User: The target is (R)-specific enoyl-CoA hydratase: MSNIHIGASASWSKTITMADIRAFAALTGDENPLHVDEAFAQTTRFGRPIAHGMLVASLISTVLSRRLPGPGTIYLSQSLDFVRPVYPGDTITALVEVIEIRDDKPVVTLITRCVNQHGEEVVRGRAVVLAPRT

The starting nanobody is: EVQLLESGGGEVQPGGSLRLSCAASGFTISDRFLSWYRQAPGKQREWVSVIAPDGSTNYAESVKGRFTISRDNAKNTLYLQMSSLRAEDTAVYYCTSKNLRGADVDKSPTYWGQGTLVTVKP

The two are predicted to dock like this:
């Protein structure tokens, strides 16, 4: 039975570590010193390294593929606003909520967000996905 | 009216256990972002644990493995099971609720309980 209906929601949480940030930098080549150079980061308004916005946003993909709509979901588009920094040690919850389902195709639009351990939004946006059949 | 009411605090010996309860009224907890915070005397309030609407949980590193957050949707009650208690766990514990649905999460109010005191004796 499909769990996809307007208002359906799901979440996934992860604590972001410095090891995660370094791994993401190594994997993607995004070694911006803001993320990986402690001395450089100390000179910025953040005072510490911050996680890549894209690393944090990637948790939305985890929710979509593991929970709602679930395994087999195909990403079509994603908008993102990066609204607060994420530091090593922050616990981030990605949340998705279905706001539109097309009548003619299994195309689903979801509000997507990431919040920190205090419930403050760090990423916001919308995803459009192709939900798995049946 | 929205209310959160903590109970279950008290004095306990080191290594002991307590279960805190947070009874909610005026809203249904099952779709809320629910948290525990604590504030020790003279210290800033710190986050302890969260349970997200779909049941996902997480914990501050200082309590991981010792504390368990849970909820009973039928009783509209949030819990914090505390074990292996230490002197540094002495604090007033607060539960919170935040609705993360809708267009602007930052304008969604966070509701706080009045707190319940936990004292871990030396």
């Amino acid at each position: 039975m499909s769990n996809i209906h307007i208002g359906a929601s799901a979440s996934w949480s992860k604590t972001i570590t410095m090891a995660d940030i370094r791994a993401f930098a190594a994997l993607t080549g995004d070694e911006n010193p803001l993320h990986v150079d402690e001395a450089f980061a100390q000179t910025t308004r953040f005072g510490r390294p911050i996680a890549h916005g894209m690393l944090v946003a990637s948790l939305i993909s985890t929710v979509l593929s593991r929970r709602l709509p679930g395994p087999g979901t195909i990403y079509l588009s994603q908008s993102l606003d990066f609204v607060r920094p994420v530091y090593p040690g922050d616990t981030i919850t990605a949340l998705v909520e279905v706001i539109e389902i097309r009548d003619d195709k299994p195309v689903v639009t979801l509000i997507t967000r990431c919040v920190n351990q205090h419930g403050e939004e760090v990423v916001r946006g919308r995803a459009v996905v192709l939900a798995p059949r049946t | 009216e929205v209310q959160l009411l903590e109970s279950g605090g008290g004095e306990v010996q080191p290594g002991g256990s307590l279960r805190l309860s947070c009874a909610a009224s005026g809203f249904t907890i099952s779709d809320r972002f629910l948290s525990w915070y604590r504030q020790a005397p003279g210290k800033q309030r710190e986050w302890v644990s969260v349970i997200a609407p779909d049941g996902s949980t997480n914990y501050a590193e200082s309590v991981k493995g010792r504390f368990t957050i849970s909820r009973d949707n039928a009783k509209n009650t949030l819990y914090l099971q505390m074990s292996s208690l230490r002197a540094e766990d002495t604090a007033v514990y607060y539960c919170t609720s935040k609705n993360l649905r809708g267009a602007d999460v930052d304008k969604s109010p966070t509701y706080w309980g009045q707190g319940t005191l936990v004292t871990v004796k030396p």

Expert: All structures and binding outcomes here are computed estimates, and none has been measured.

User: Numbering each chain sequentially, would D54M with G102L be a step backward for this binder?

Expert: Yes, predicted binding worsens sharply. The binder's Asp54, in CDR2, hydrogen-bonds to target Ser11 and forms a salt bridge with Arg67, while its Gly102 backbone, in CDR3, bonds to target Arg113. The variant has no reliable pose. Methionine removes the charge and leucine may crowd the loop, so either could be responsible. The starting design remains the template, the best so far on which each variant is built.

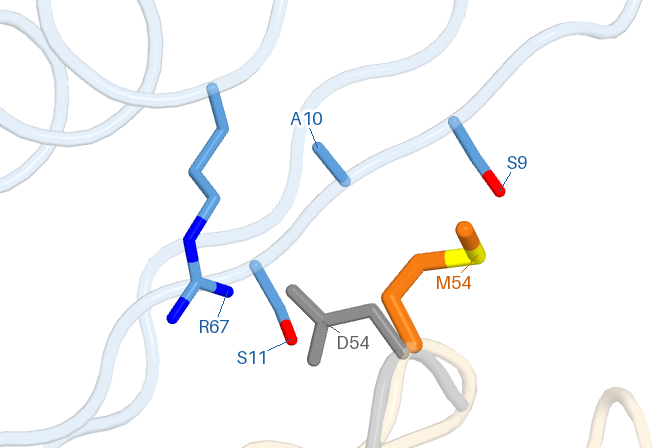
D54M beside target Ser11 and Arg67, with the old side chain gray, the new one orange and target residues blue. Here and below, any dashes link polar atoms that lie close in one sampled model; a bond that most other predictions lack is treated as absent in the text.

User: Does binding get worse or better with N58Q and A103G?

Expert: Most likely neither, by prediction. In CDR2, Gln58 rests against target Thr91 just as asparagine does. In CDR3, Gly103 adds a backbone hydrogen bond to target Arg113, which alanine only grazes, but binder Asp106 loses its bond to the target's Glu121 backbone. These changes may cancel, and neither swap is kept.

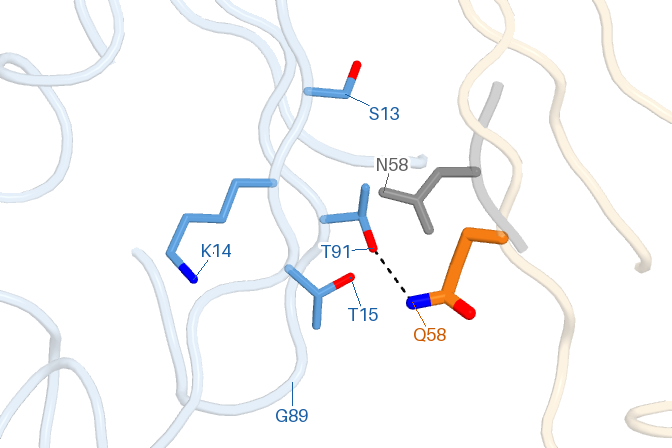
N58Q near target Ser13, Gly89 and Thr91.

User: Verdict on V105D?

Expert: Detrimental to predicted binding. Val105 in CDR3 lies against target Arg113. Aspartate might seem a natural partner for arginine, yet the variant cannot be placed with confidence. The position may depend on nonpolar packing along the arginine side chain. Valine stays.

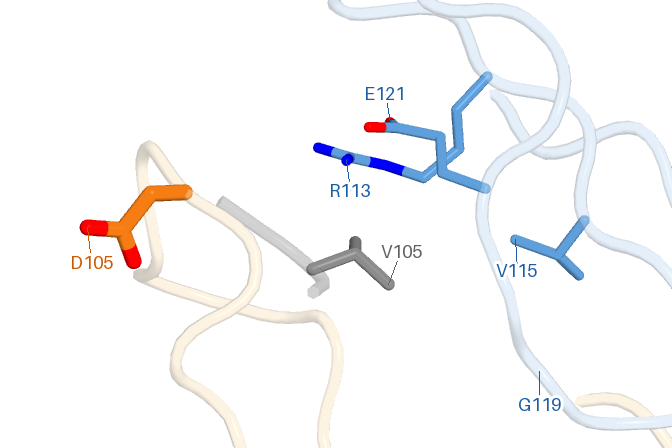
V105D laid onto the template's pose, near target Arg113, Val115 and Glu121.

User: Could N58H cost the binder some of its grip?

Expert: No, the modelled grip tightens. His58 keeps asparagine's contact with target Thr91, reaches Ser13 and Lys14, and hydrogen-bonds to Thr15, so the ring appears to span two strands. Binder Asp54 gains bonds to target Ser11 and Ser13, although a few contacts elsewhere disappear, including framework Trp47 against target Thr91. This variant becomes the template.

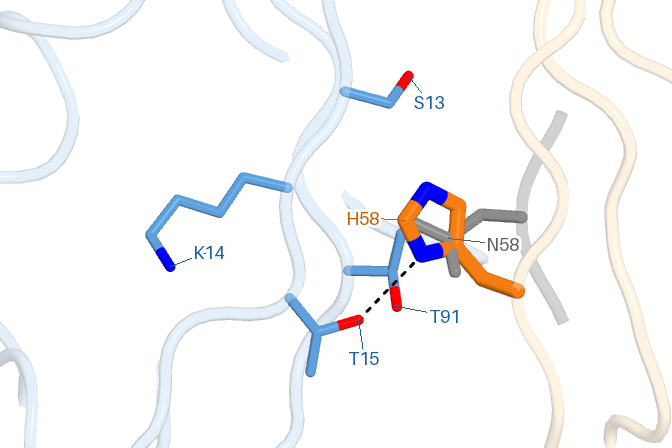
N58H among target Ser13, Lys14, Thr15 and Thr91.

User: True or false: the variant with S56N and V105D binds less tightly than the template.

Expert: True, it is predicted to bind far less tightly. Asn56 in CDR2 settles against target Ser13, which serine only brushes. However, Asp105 gives up valine's packing on target Arg113 without finding a steady partner, and neighbouring Asp106 loses its bond to the target's Glu121 backbone. V105D is suspect because it also hurts alone, but S56N may contribute. Both are dropped.

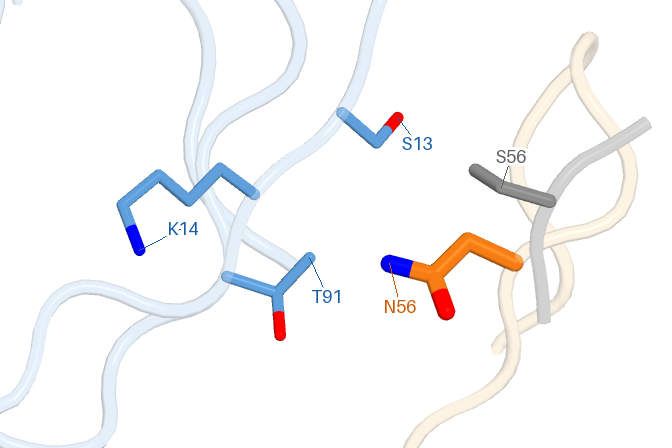
S56N near target Ser13, Lys14 and Thr91.

User: If F33L and P53L were the only differences from the template, would binding remain the same?

Expert: No, it is expected to increase. In CDR2, Leu53 packs against Leu95 on a target strand, whereas proline only skims target Ser11 and Thr93. In CDR1, Leu33 touches target Gln117 and Gly119 more lightly than phenylalanine does. The hydrophobic contact between leucines could explain the gain, but neither swap is tried alone. Both enter the template.

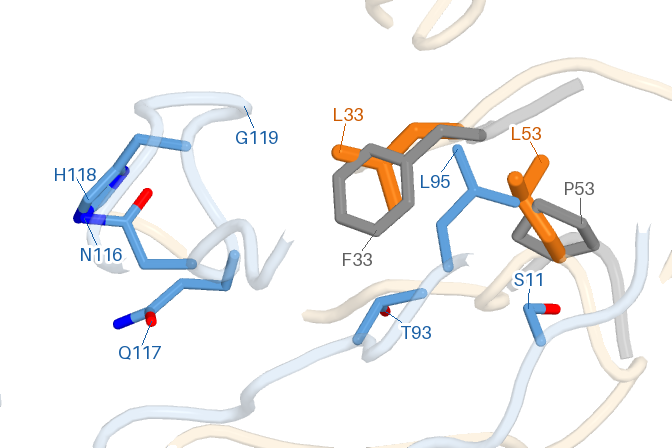
F33L and P53L with target Thr93, Leu95, Gln117 and Gly119.

User: Would S35L with D106E be a step backward?

Expert: Yes, a large one in the predictions, leaving no dependable pose. Ser35 in CDR1 sits at the edge of target Gln117, and Asp106 in CDR3 pairs with target Arg84 while bonding to the Glu121 backbone. Glutamate keeps the charge but may overshoot that geometry, or leucine may not fit. The template is unchanged.

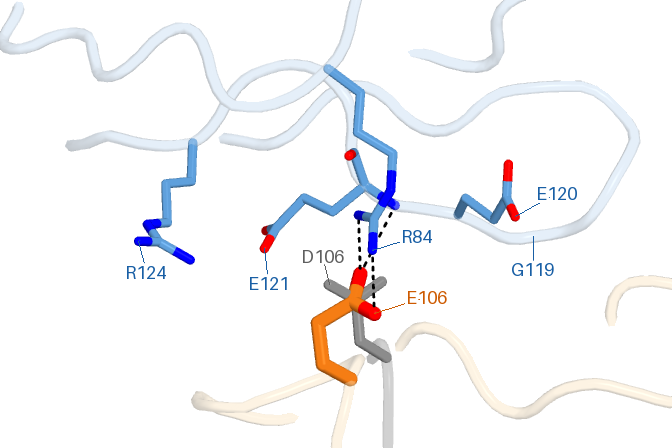
D106E near target Arg84, Glu121 and Arg124.

User: Does returning to asparagine with H58N make binding worse or better?

Expert: Most likely neither, as computed. Asn58 gives up histidine's contacts with target Ser13, Lys14 and Thr15, but hydrogen-bonds to Thr91 and the Gly89 backbone. That alternative seems to compensate, suggesting that histidine's earlier advantage depends on the surrounding binder residues. The template keeps His58.

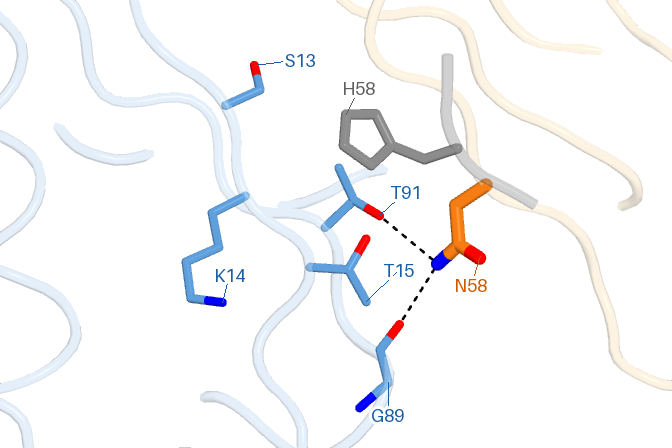
H58N among target Ser13, Thr15, Gly89 and Thr91.

User: Verdict on V50Y with R101H?

Expert: Strongly detrimental in the model, with no trustworthy pose. Val50 in CDR2 lies just within reach of target Thr91, and Arg101 in CDR3 hydrogen-bonds to target Ser9. Tyrosine may be too bulky, or histidine too short to keep that bond. Neither is carried forward.

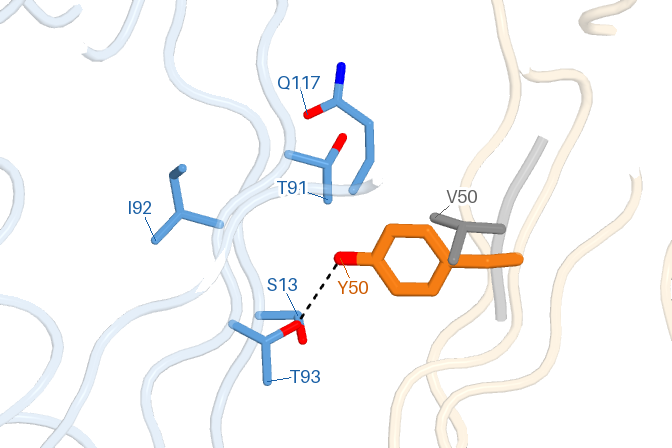
V50Y near target Thr91, Thr93 and Gln117.

User: Could D54N with H58T loosen the grip?

Expert: Yes, the predicted grip loosens greatly, and no convincing complex emerges. In the template, Asp54 bonds to target Ser11 and the Ser13 backbone, while His58 bonds to target Thr15. Both hold the same stretch of strand, which losing the charge and the ring together may release. The template stands.

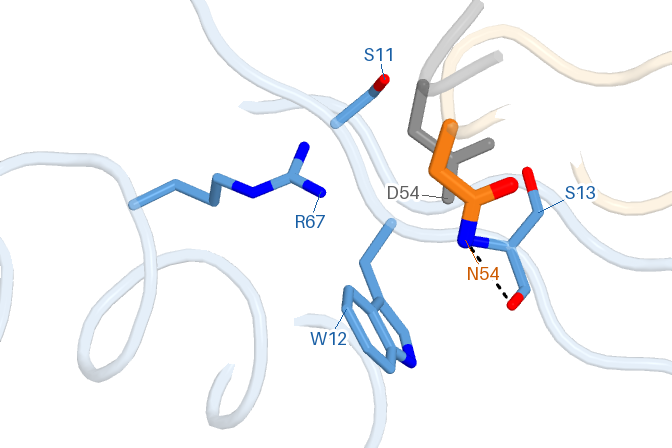
D54N beside target Ser11, Trp12, Ser13 and Arg67.

User: True or false: H58D with A103L binds less tightly than the template.

Expert: True, computed binding is much weaker. The binder adopts a different pose, in which Asp58 pairs with target Arg126, abandoning histidine's site by Thr15 and Thr91. Binder position 103 moves from grazing target Arg113 to grazing Ser13 and Thr91. A new salt bridge apparently cannot make up for the original arrangement, and both swaps are discarded.

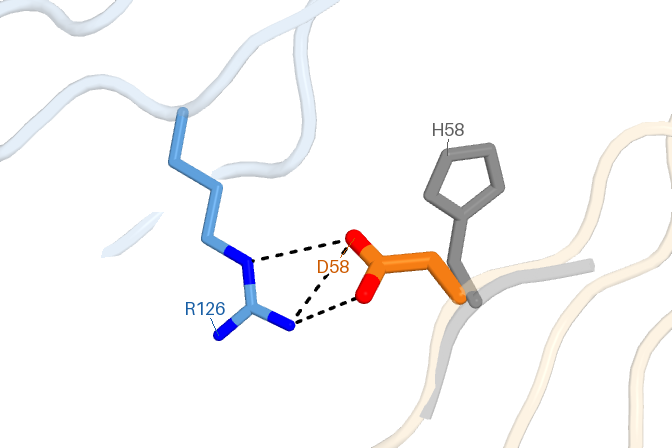
H58D with target Arg126, the old binder laid onto the new pose.

User: If D54Q were the only difference, would binding remain the same?

Expert: No, it is predicted to fall steeply. Asp54 lies against target Trp12 and Ser13 and bonds to Ser11 and Ser13, whereas Gln54 merely brushes Ser11 and Arg67. Binder Asp106 gains a salt bridge to target Arg124, but that does not rescue the variant. This strand seems to suit a short, acidic side chain, so aspartate stays.

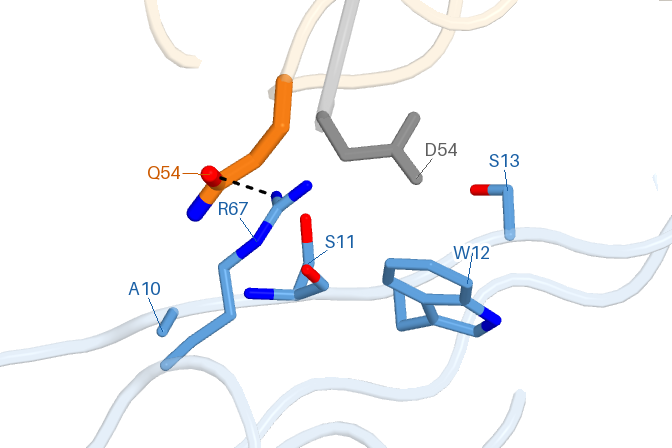
D54Q beside target Ser11, Trp12, Ser13 and Arg67.

User: Would L53R be a step backward?

Expert: Yes, modelled binding worsens severely. The swap puts a long, charged side chain where binder Leu53 meets target Leu95. A poor match to that nonpolar spot is plausible, though there is no reliable pose to confirm it. Leucine is retained.

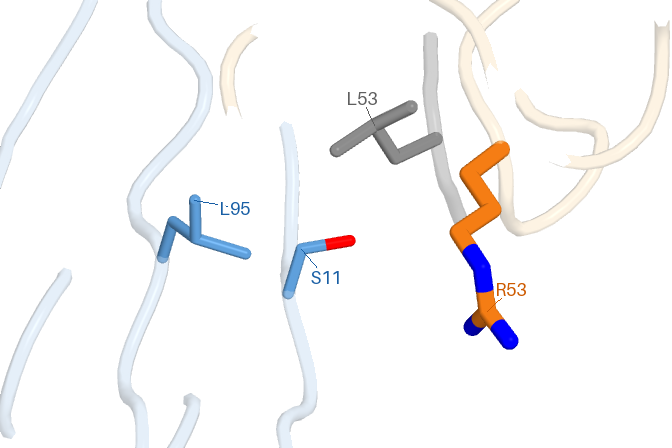
L53R laid onto the template's pose, near target Ser11 and Leu95.

User: Is binding worse or better with S56T and H58N?

Expert: Better, the predictions suggest. Thr56 packs against target Ser13, which serine hardly reaches, and Asn58 again trades histidine's contacts for bonds to target Gly89 and Thr91. Since H58N alone is neutral on this template, threonine's extra methyl group probably supplies the gain, at least alongside Asn58. Both swaps join the template.

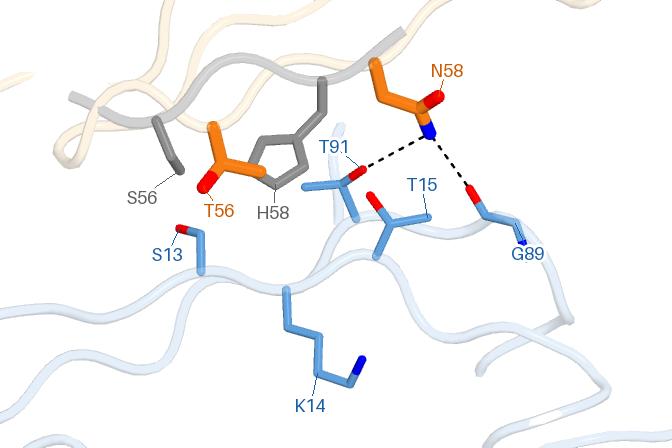
H58N and S56T with target Ser13, Thr15, Gly89 and Thr91.

User: Verdict on K98T with L100W?

Expert: Highly detrimental to predicted binding. In CDR3, Thr98 retains little of lysine's contact with target Gly119. Leu100 lies against target Thr93 and Val115 and bonds through its backbone to Arg113, whereas Trp100 sits on target Ser9, Leu95 and Glu97. Binder Arg101 loses its packing on Ser9 and Leu95, suggesting that tryptophan displaces its neighbour, though the swaps cannot be separated. Neither is kept.

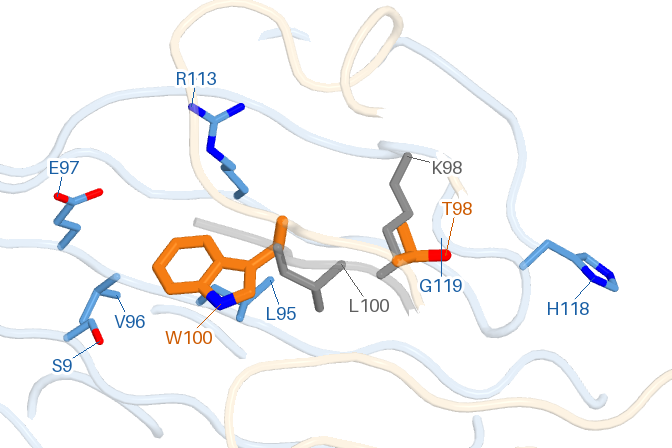
L100W and K98T with target Ser9, Leu95, Glu97, Arg113 and Gly119.

User: Which design is best overall?

Expert: The one carrying F33L, P53L and S56T, with position 58 back to asparagine. It is predicted to bind far better than the start: EVQLLESGGGEVQPGGSLRLSCAASGFTISDRLLSWYRQAPGKQREWVSVIALDGTTNYAESVKGRFTISRDNAKNTLYLQMSSLRAEDTAVYYCTSKNLRGADVDKSPTYWGQGTLVTVKP

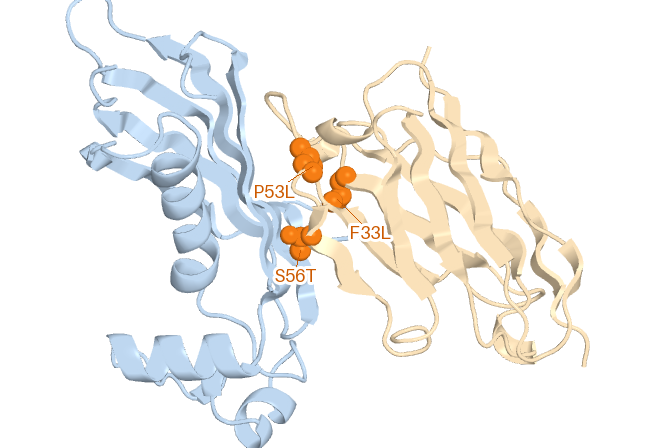
The final complex, with the target pale blue, the binder pale orange and the F33L, P53L and S56T side chains as orange spheres.

User: What does this target want from a binder?

Expert: The predictions favor compact polar residues in CDR2: Asp54 and Thr56 against target Ser13, and asparagine or histidine at 58 by target Thr91. Leucines at binder positions 33 and 53 are favored as a pair, although Leu53's contact with target Leu95 does not persist in the final model. Binder Leu33, Tyr37, Trp47 and Val50 surround the target loop at Gln117 and His118.

In CDR3, they favor modest hydrophobic side chains, with Leu100 on target Thr93 and Val115, and Val105 on target Arg113. Lys98 rests on target Gly119, and Gly102 offers backbone bonds. Charges are matched, Arg101 with target Glu97 and Asp106 with target Arg84 and Arg124.

The clearest things to avoid are arginine at binder position 53, glutamine at 54 and aspartate at 105. Extra bulk at 35, 50, 100 or 102 also looks unfavorable, but that evidence comes only from paired swaps.